Side-chain replacements in a minibinder against FabZ

The target is a 3-hydroxyacyl-ACP dehydratase of the FabZ family from Buchnera aphidicola.

Target sequence: MIFFFFGHFPKKYIFPGVLIVESIAQSSGFLLMYSKKNTAFSNKICGLTGIYKTSFINPVYPGDQMIVESYFKKELSGIYVFSGIVMVKKKIVCRSTISLALL

Starting binder sequence: NFFFFFLLFRLAQAIPLGVDKDEIAEEVREALEGILGPIRNVTLDLSKDEEEIELILTIETEDGKQVIITASANKKGKARVSVEFKN

A model of the two together, with the target as the first chain:
């Protein structure tokens, strides 16, 4: 189990997988907000509504530079689906499919 | 690192509103000083054309460390985010 709280990540710990998926969610939210910037999004919040096919392929350590890529896949009934990958040093460390909703 | 990605969500909501760079810099300081220590400088660079938007957030700490957050998105449904730490 990956520990997730501030101040309990001493040196040499593996970066938590939940934070890796969160980075995909935030990248996807950035993409969604940019794509809808001329609509009534100014007062809405973006919520993570699902995490689906997710693989943690390689560990991430403190100090690593993560490169996060998100791709919009589809929308169905106000649910926006994205695929994402996270890379460190040109190696994939995580693949995930997530969904967001505007609330 | 958790706070970095939370900040990108907040910035994504603010972009359509024509956000004042000084307000962004203060929000960054408030969000990140607890993690990074005292912050000397925050710089936000925005670029936008018909196909892409790019945001570069540069944070310099008082002890000389630098954090660079780059986020981009295009109209073909792709976003890219990187976080770089420099000593």
């Amino acid at each position: 189990m990956i520990f997730f709280f501030f101040g309990h990540f001493p040196k040499k710990y593996i970066f938590p997988g939940v934070l890796i998926v969160e980075s995909i969610a935030q990248s996807s939210g950035f993409l969604l907000m940019y794509s809808k910037k001329n609509t009534a999004f100014s007062n809405k919040i973006c919520g993570l509504t699902g995490i689906y096919k997710t693989s943690f392929i390689n560990p991430v350590y403190p100090g690593d530079q993560m490169i996060v890529e998100s791709y919009f896949k589809k929308e169905l009934s106000g649910i926006y689906v994205f695929s994402g990958i996270v890379m460190v040093k040109k190696k994939i460390v995580c693949r995930s499919t997530i969904s967001l909703a505007l609330l | 690192n958790f706070f970095f990605f939370f900040l990108l969500f907040r910035l994504a909501q603010a972009i359509p509103l024509g956000v004042d760079k000084d307000e962004i810099a203060e929000e960054v300081r408030e969000a990140l000083e607890g993690i990074l220590g005292p912050i000397r400088n925050v710089t936000l660079d925005l670029s936008k054309d018909e196909e892409e938007i790019e945001l570069i957030l540069t944070i310099e700490t008082e002890d000389g460390k630098q954090v660079i957050i780059t986020a981009s998105a295009n109209k073909k449904g792709k976003a890219r985010v990187s976080v770089e730490f420099k000593n």

All structures here are modeled, and every effect on binding is a prediction drawn from them rather than a measurement.

The first design, Phe6Ile + Ala73Ile, is predicted to bind more weakly than the starting binder, which remains the parent sequence. On the binder's third strand, Ile73 meets target Phe30, Leu31 and Tyr34 as alanine does, but the binder shifts, possibly to accommodate the extra bulk. Binder position 6 has no stable contact with either side chain.

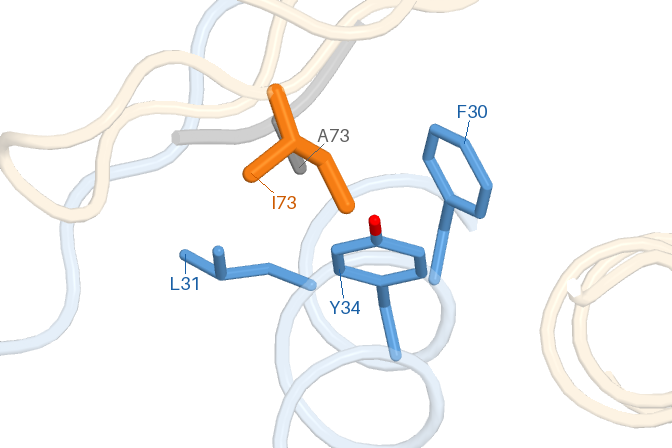
Ala73Ile beside target Phe30, Leu31 and Tyr34, with the old side chain gray, the new one orange and target residues blue. In every panel, a dashed line is a polar contact in that particular model; the discussion ignores those that don't recur across predictions.

Phe5Gln + Ala79Thr gives a large predicted loss. In the parent sequence, Phe5 on the first helix rests against target Gln26, and Ala79 on the fourth strand against target Leu31. Both replacements add polarity, but the complex cannot be modeled reliably, so the cause is unresolved.

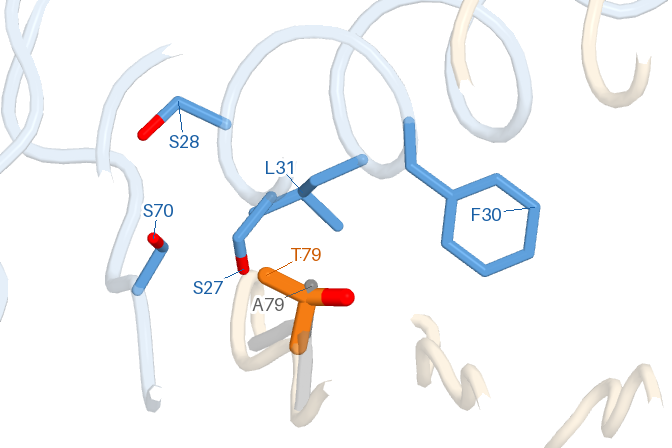
Ala79Thr with target Ser27, Phe30, Leu31 and Ser70.

Phe9Tyr + Gly77Ser is predicted to diminish binding. The helix's new tyrosine hydrogen-bonds to the backbone of target Lys44 and Ile45, while the serine keeps glycine's backbone bond to target Phe72. However, binder position 9 leaves target Gln26 for Met33, and binder Ala73 loses target Leu31, which may outweigh the added bonds.

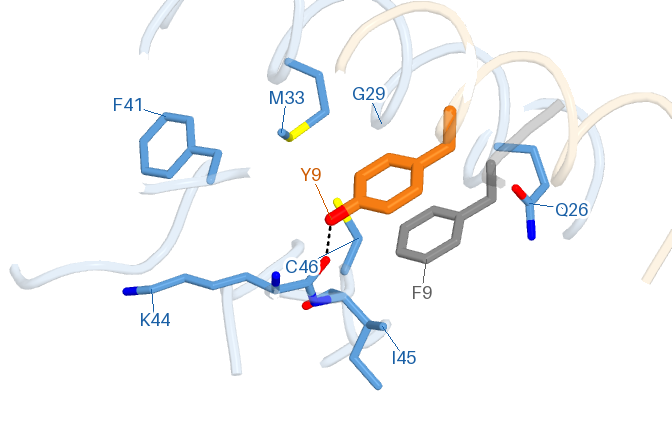
Phe9Tyr with target Gln26, Met33, Lys44, Ile45 and Cys46.

With Phe2Trp + Ala79Leu, predicted binding is far weaker, and no dependable arrangement emerges. Binder Phe2 has no lasting contact in the parent sequence, whereas Ala79 pairs its backbone with target Ser70. Leucine may be too large so near the paired strands, although the tryptophan could also be responsible.

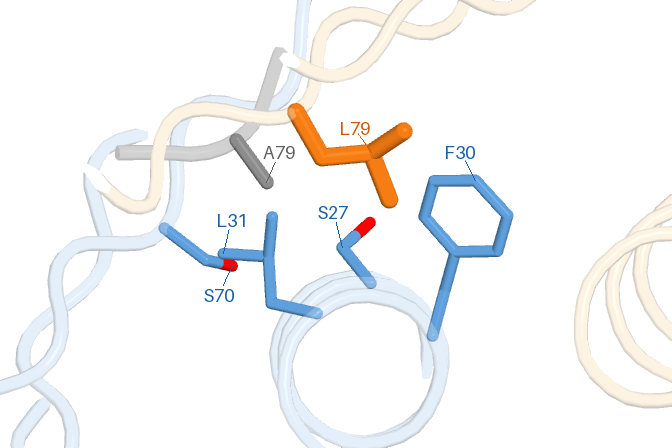
Ala79Leu with target Ser27, Phe30, Leu31 and Ser70.

Phe2Leu + Lys78His leaves predicted binding about the same and is not kept. On the fourth strand, histidine trades lysine's salt bridge with target Glu69 for hydrogen bonds to target Glu69 and Tyr71, while the leucine reaches target Leu19. These changes may offset one another.

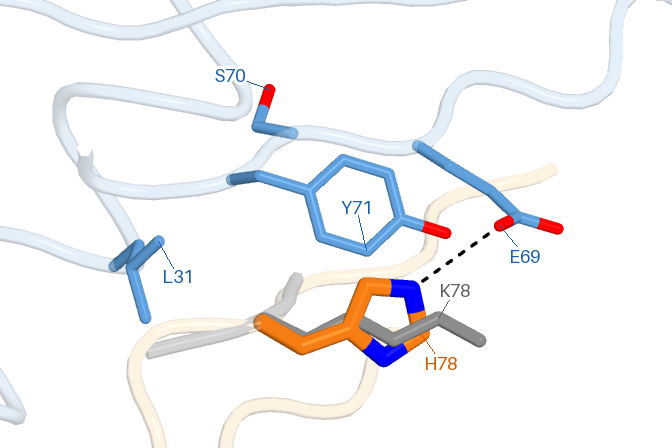
Lys78His with target Glu69, Ser70 and Tyr71.

For Lys75Ile + Lys78Trp, the predicted effect is negative. Tryptophan still lies against target Tyr71 but, unlike lysine or histidine, makes no polar contact with target Glu69, a plausible cost. The binder's loop position 75 also loses its glancing contact with target Tyr34.

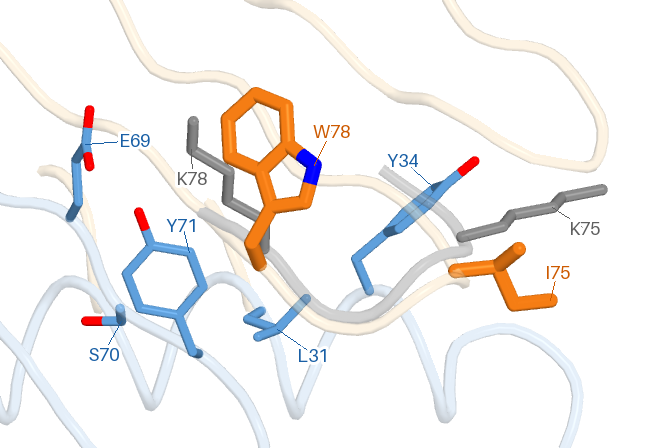
Lys75Ile + Lys78Trp with target Tyr34, Glu69 and Tyr71.

Leu8Arg + Glu51Asp is predicted to be roughly neutral, and the parent sequence stands. The binder shifts, and arginine gives up leucine's faint contacts with target Gln26 and Phe30, while either acid at loop position 51 only grazes target Tyr34. Neither site seems to contribute much here.

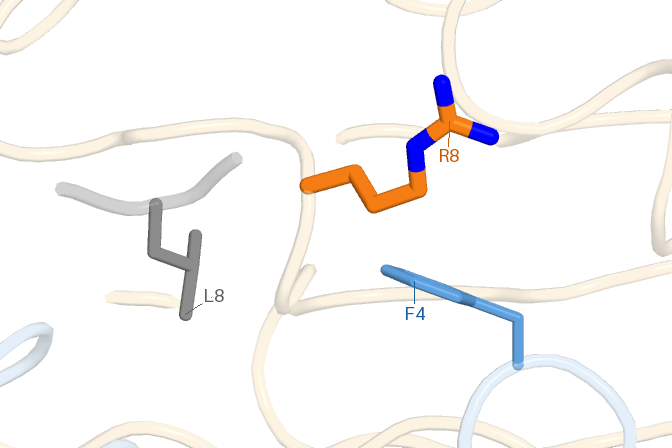
Leu8Arg near target Phe4, with the old binder superimposed on the new pose.

Pro16Val + Glu52Ser is predicted to boost binding and becomes the parent sequence. Valine retains proline's contact with target Lys37 and may suit the helix better, since it has a backbone NH. On the second strand, Ser52 forms a backbone hydrogen bond to target Tyr34, which glutamate only brushes. The binder also moves, bringing its Leu8 against target Phe30 and its Phe9 against target Gly29. Neither replacement can be credited alone.

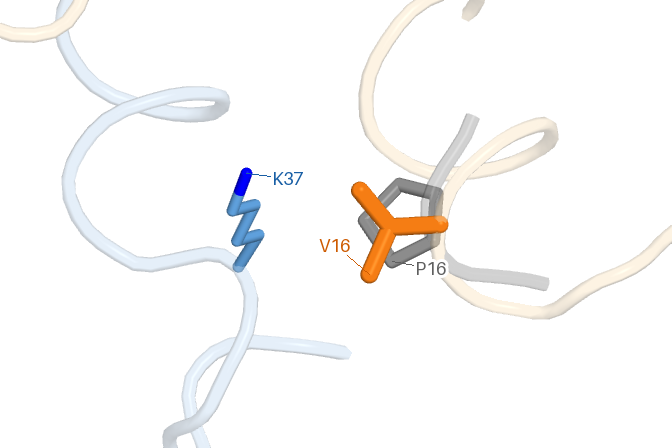
Pro16Val beside target Lys37.

Phe9Thr + Lys48Leu brings a large predicted gain, and both replacements are carried forward. Threonine preserves phenylalanine's contacts with target Gly29, Met33 and Cys46, gives up target Leu102 and adds hydrogen bonding to target Gln26. On the first strand, where lysine has no settled partner, leucine lies against target Tyr34 and Lys37. The neighboring binder residues Asp49 and Glu50 gain backbone hydrogen bonds to target Tyr34, and Glu50 forms a salt bridge with target Lys37. Exchanging a positive charge for nonpolar surface plausibly lets this segment approach, although some contacts elsewhere lapse, including binder Lys78's salt bridge.

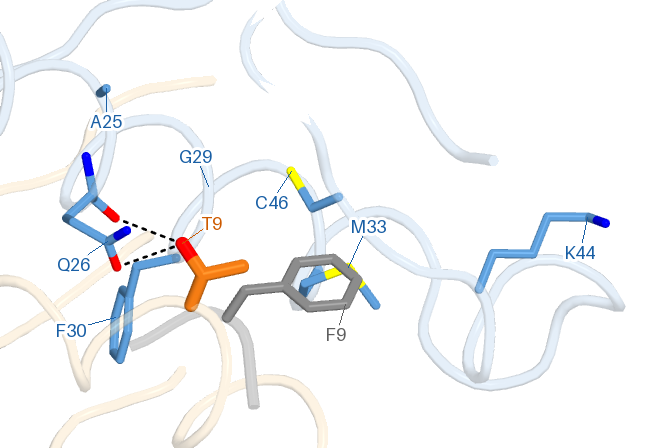
Phe9Thr with target Gln26, Gly29, Met33 and Cys46.

Ala12Gly + Leu32Gln produces no clear predicted change and is set aside. Without its methyl group, helix position 12 only skims target Phe30, while binder Val16 gains a possibly compensating contact with target Tyr34. Position 32, on the binder's second helix, stays out of the interface.

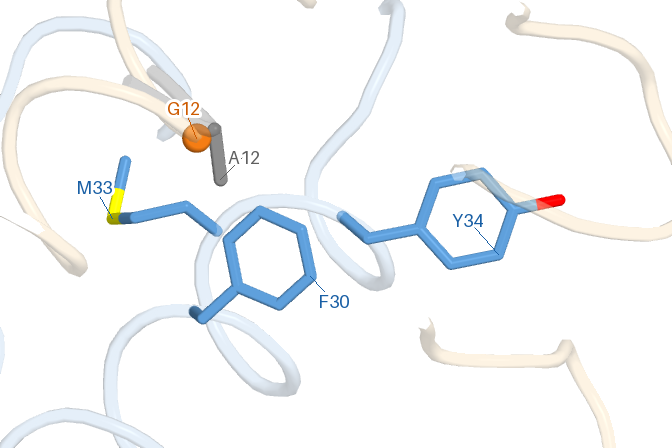
Ala12Gly with target Phe30, Met33 and Tyr34.

Asn74Lys + Lys75Gly is predicted to bind more weakly than the parent sequence. These positions, where the third strand runs into a loop, touch the target lightly at most, before or after. The cost may be indirect, as binder Glu50 loses its salt bridge with target Lys37 and binder Ala73 separates from target Leu31.

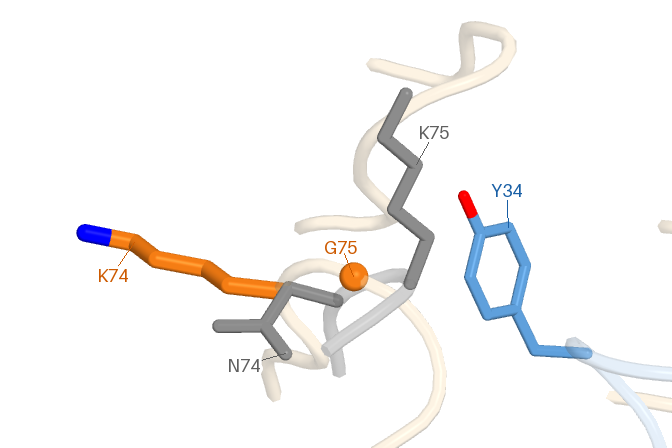
Asn74Lys + Lys75Gly near target Tyr34.

Ile53Leu + Ala79Val is predicted to bind more tightly and is adopted as the parent sequence. Leucine covers target Phe30 and Tyr34 as isoleucine does. Valine keeps the backbone bond to target Ser70 and extends alanine's packing from target Leu31 to Ser27 and Ser70. A compact nonpolar branch may fit here where polar threonine and longer leucine do not, though each of these is tested alongside another replacement.

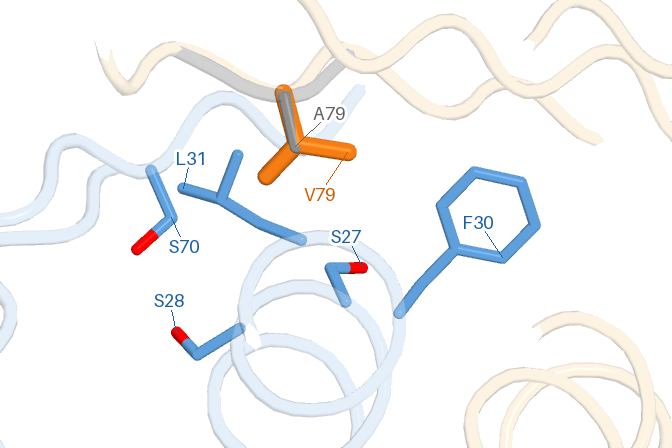
Ala79Val with target Ser27, Phe30, Leu31 and Ser70.

After Phe4Pro + Leu7His, predicted binding is essentially unchanged, and neither replacement is retained. Helix position 4 has no persistent contact, and position 7 stays at the fringe of target Gln26. Binder Leu8 loses target Phe30 without evident cost, and proline is perhaps tolerated because it lies near the start of the helix.

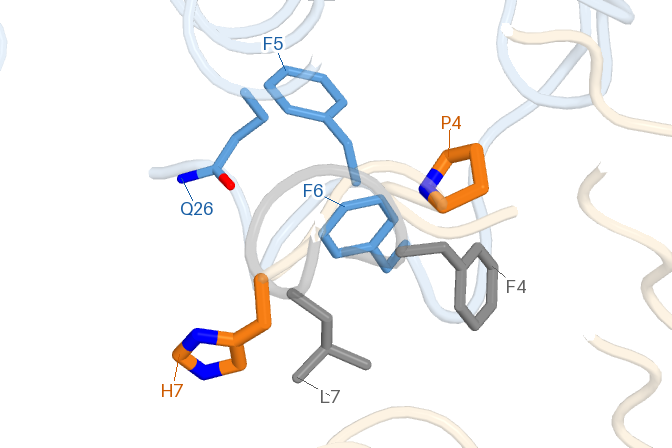
Phe4Pro + Leu7His with target Phe5, Phe6 and Gln26.

Leu7His + Ser82Glu has a neutral predicted effect, leaving the parent sequence in place. Histidine again hardly engages target Gln26. On the fourth strand, glutamate reaches target Ile67 more fully than serine does, but binder Phe5 loses target Met66 and Val68, which may cancel any benefit.

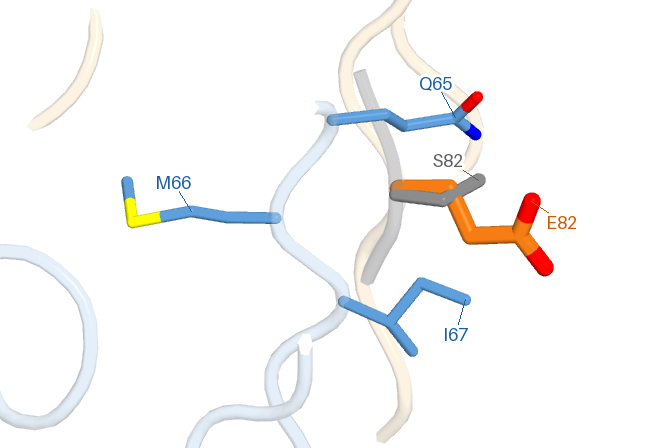
Ser82Glu with target Gln65, Met66 and Ile67.

Ala73Val + Val81Tyr is predicted to diminish binding sharply, and the binder cannot be placed with confidence. In the parent sequence, Ala73 sits against target Phe30, Leu31 and Tyr34, while Val81 contacts target Ser27 and pairs its backbone with target Val68. Both side chains grow, so crowding is a reasonable inference, consistent with the earlier design containing Ala73Ile.

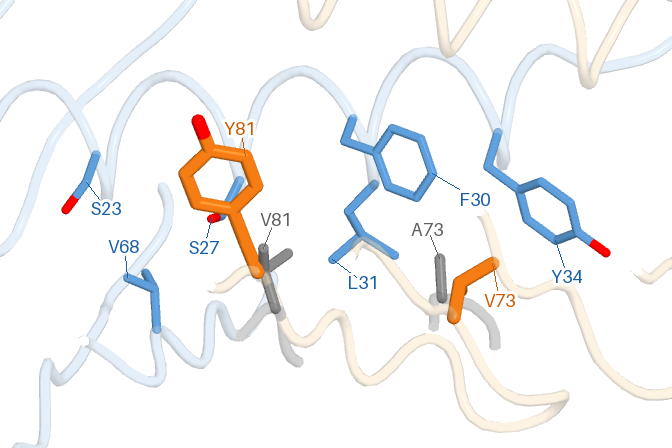
Ala73Val + Val81Tyr with target Ser27, Phe30, Leu31, Tyr34 and Val68.

Leu48Asp + Ser82Leu results in a predicted loss. Aspartate forms a salt bridge with target Lys37 but abandons leucine's contact with target Tyr34, and binder Glu50 loses its bonds to both. The new ion pair thus seems only to displace an existing one, and binder Leu82's contact with target Ile67 does not rescue the design.

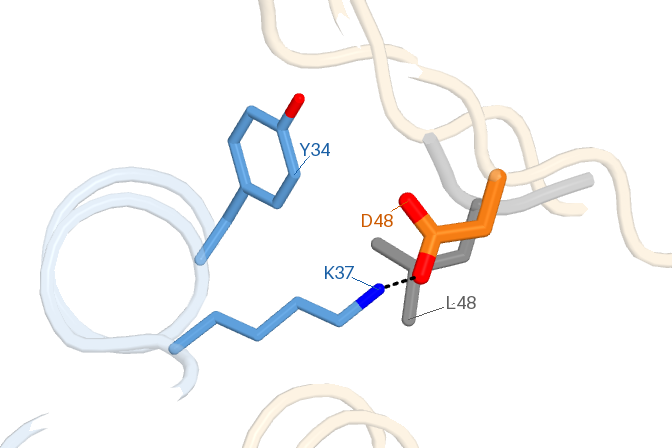
Leu48Asp with target Tyr34 and Lys37.

With Leu48Gln + Phe85Leu, predicted binding is weaker. Glutamine hydrogen-bonds to target Lys37, yet the packing against target Tyr34 and the bonds of binder Glu50 again disappear. Binder position 85 gains only a marginal contact with target Gln65, so the shared pattern suggests that position 48 benefits from a nonpolar side chain.

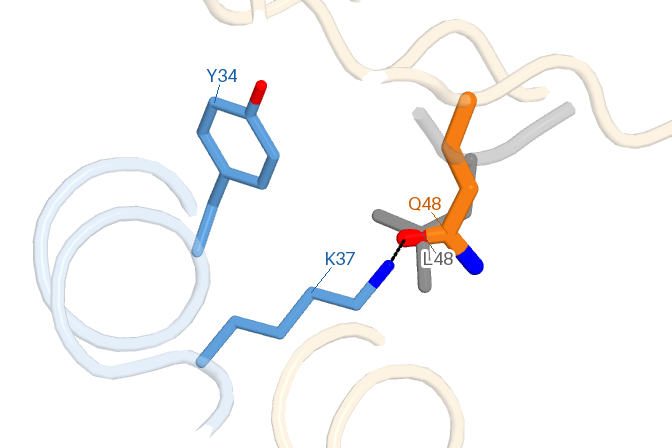
Leu48Gln with target Tyr34 and Lys37.

The best design overall carries Thr9, Val16, Leu48, Ser52, Leu53 and Val79, and is predicted to bind far more tightly than the starting binder, with a confidently modeled interface.

Final binder sequence: NFFFFFLLTRLAQAIVLGVDKDEIAEEVREALEGILGPIRNVTLDLSLDEESLELILTIETEDGKQVIITASANKKGKVRVSVEFKN

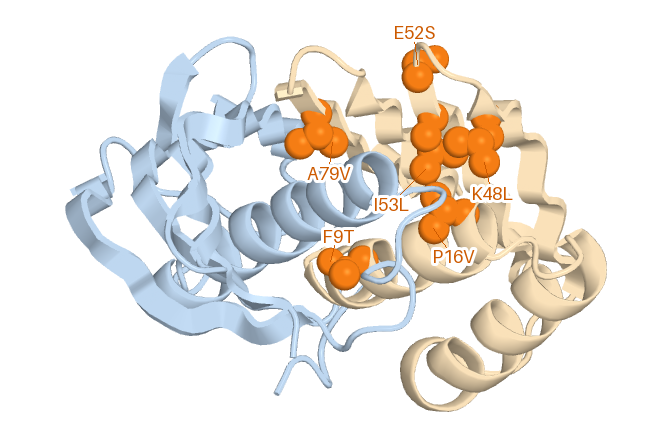
The final complex, with the target pale blue, the binder pale orange and side chains that differ from the start as orange spheres.

The predictions favor a binder that pairs a strand with the target's sheet while covering the target helix from Gln26 to Tyr34. Binder Gly77, Val79 and Val81 make the backbone bonds to target Phe72, Ser70 and Val68, and binder Arg80 supplies a salt bridge to target Glu69. Side chains facing the helix appear best kept compact, with alanine at 73 and valine at 79 and 81. Binder Leu8, Ala12, Leu53, Leu55 and Ala71 provide a nonpolar surround for target Phe30, while a small hydrogen-bonding residue at position 9 suits target Gln26.

Around target Tyr34 and Lys37, the favored arrangement is leucine at binder position 48, backbone hydrogen bonds from positions 49, 50 and 52, and an acid at 50. Because the replacements come in pairs, these individual preferences remain inferences. Within that limit, the predictions argue against polar residues at 48, added bulk at 73 or 81, threonine or leucine at 79, and new polar contacts gained at the expense of existing packing around target Leu31 and Tyr34.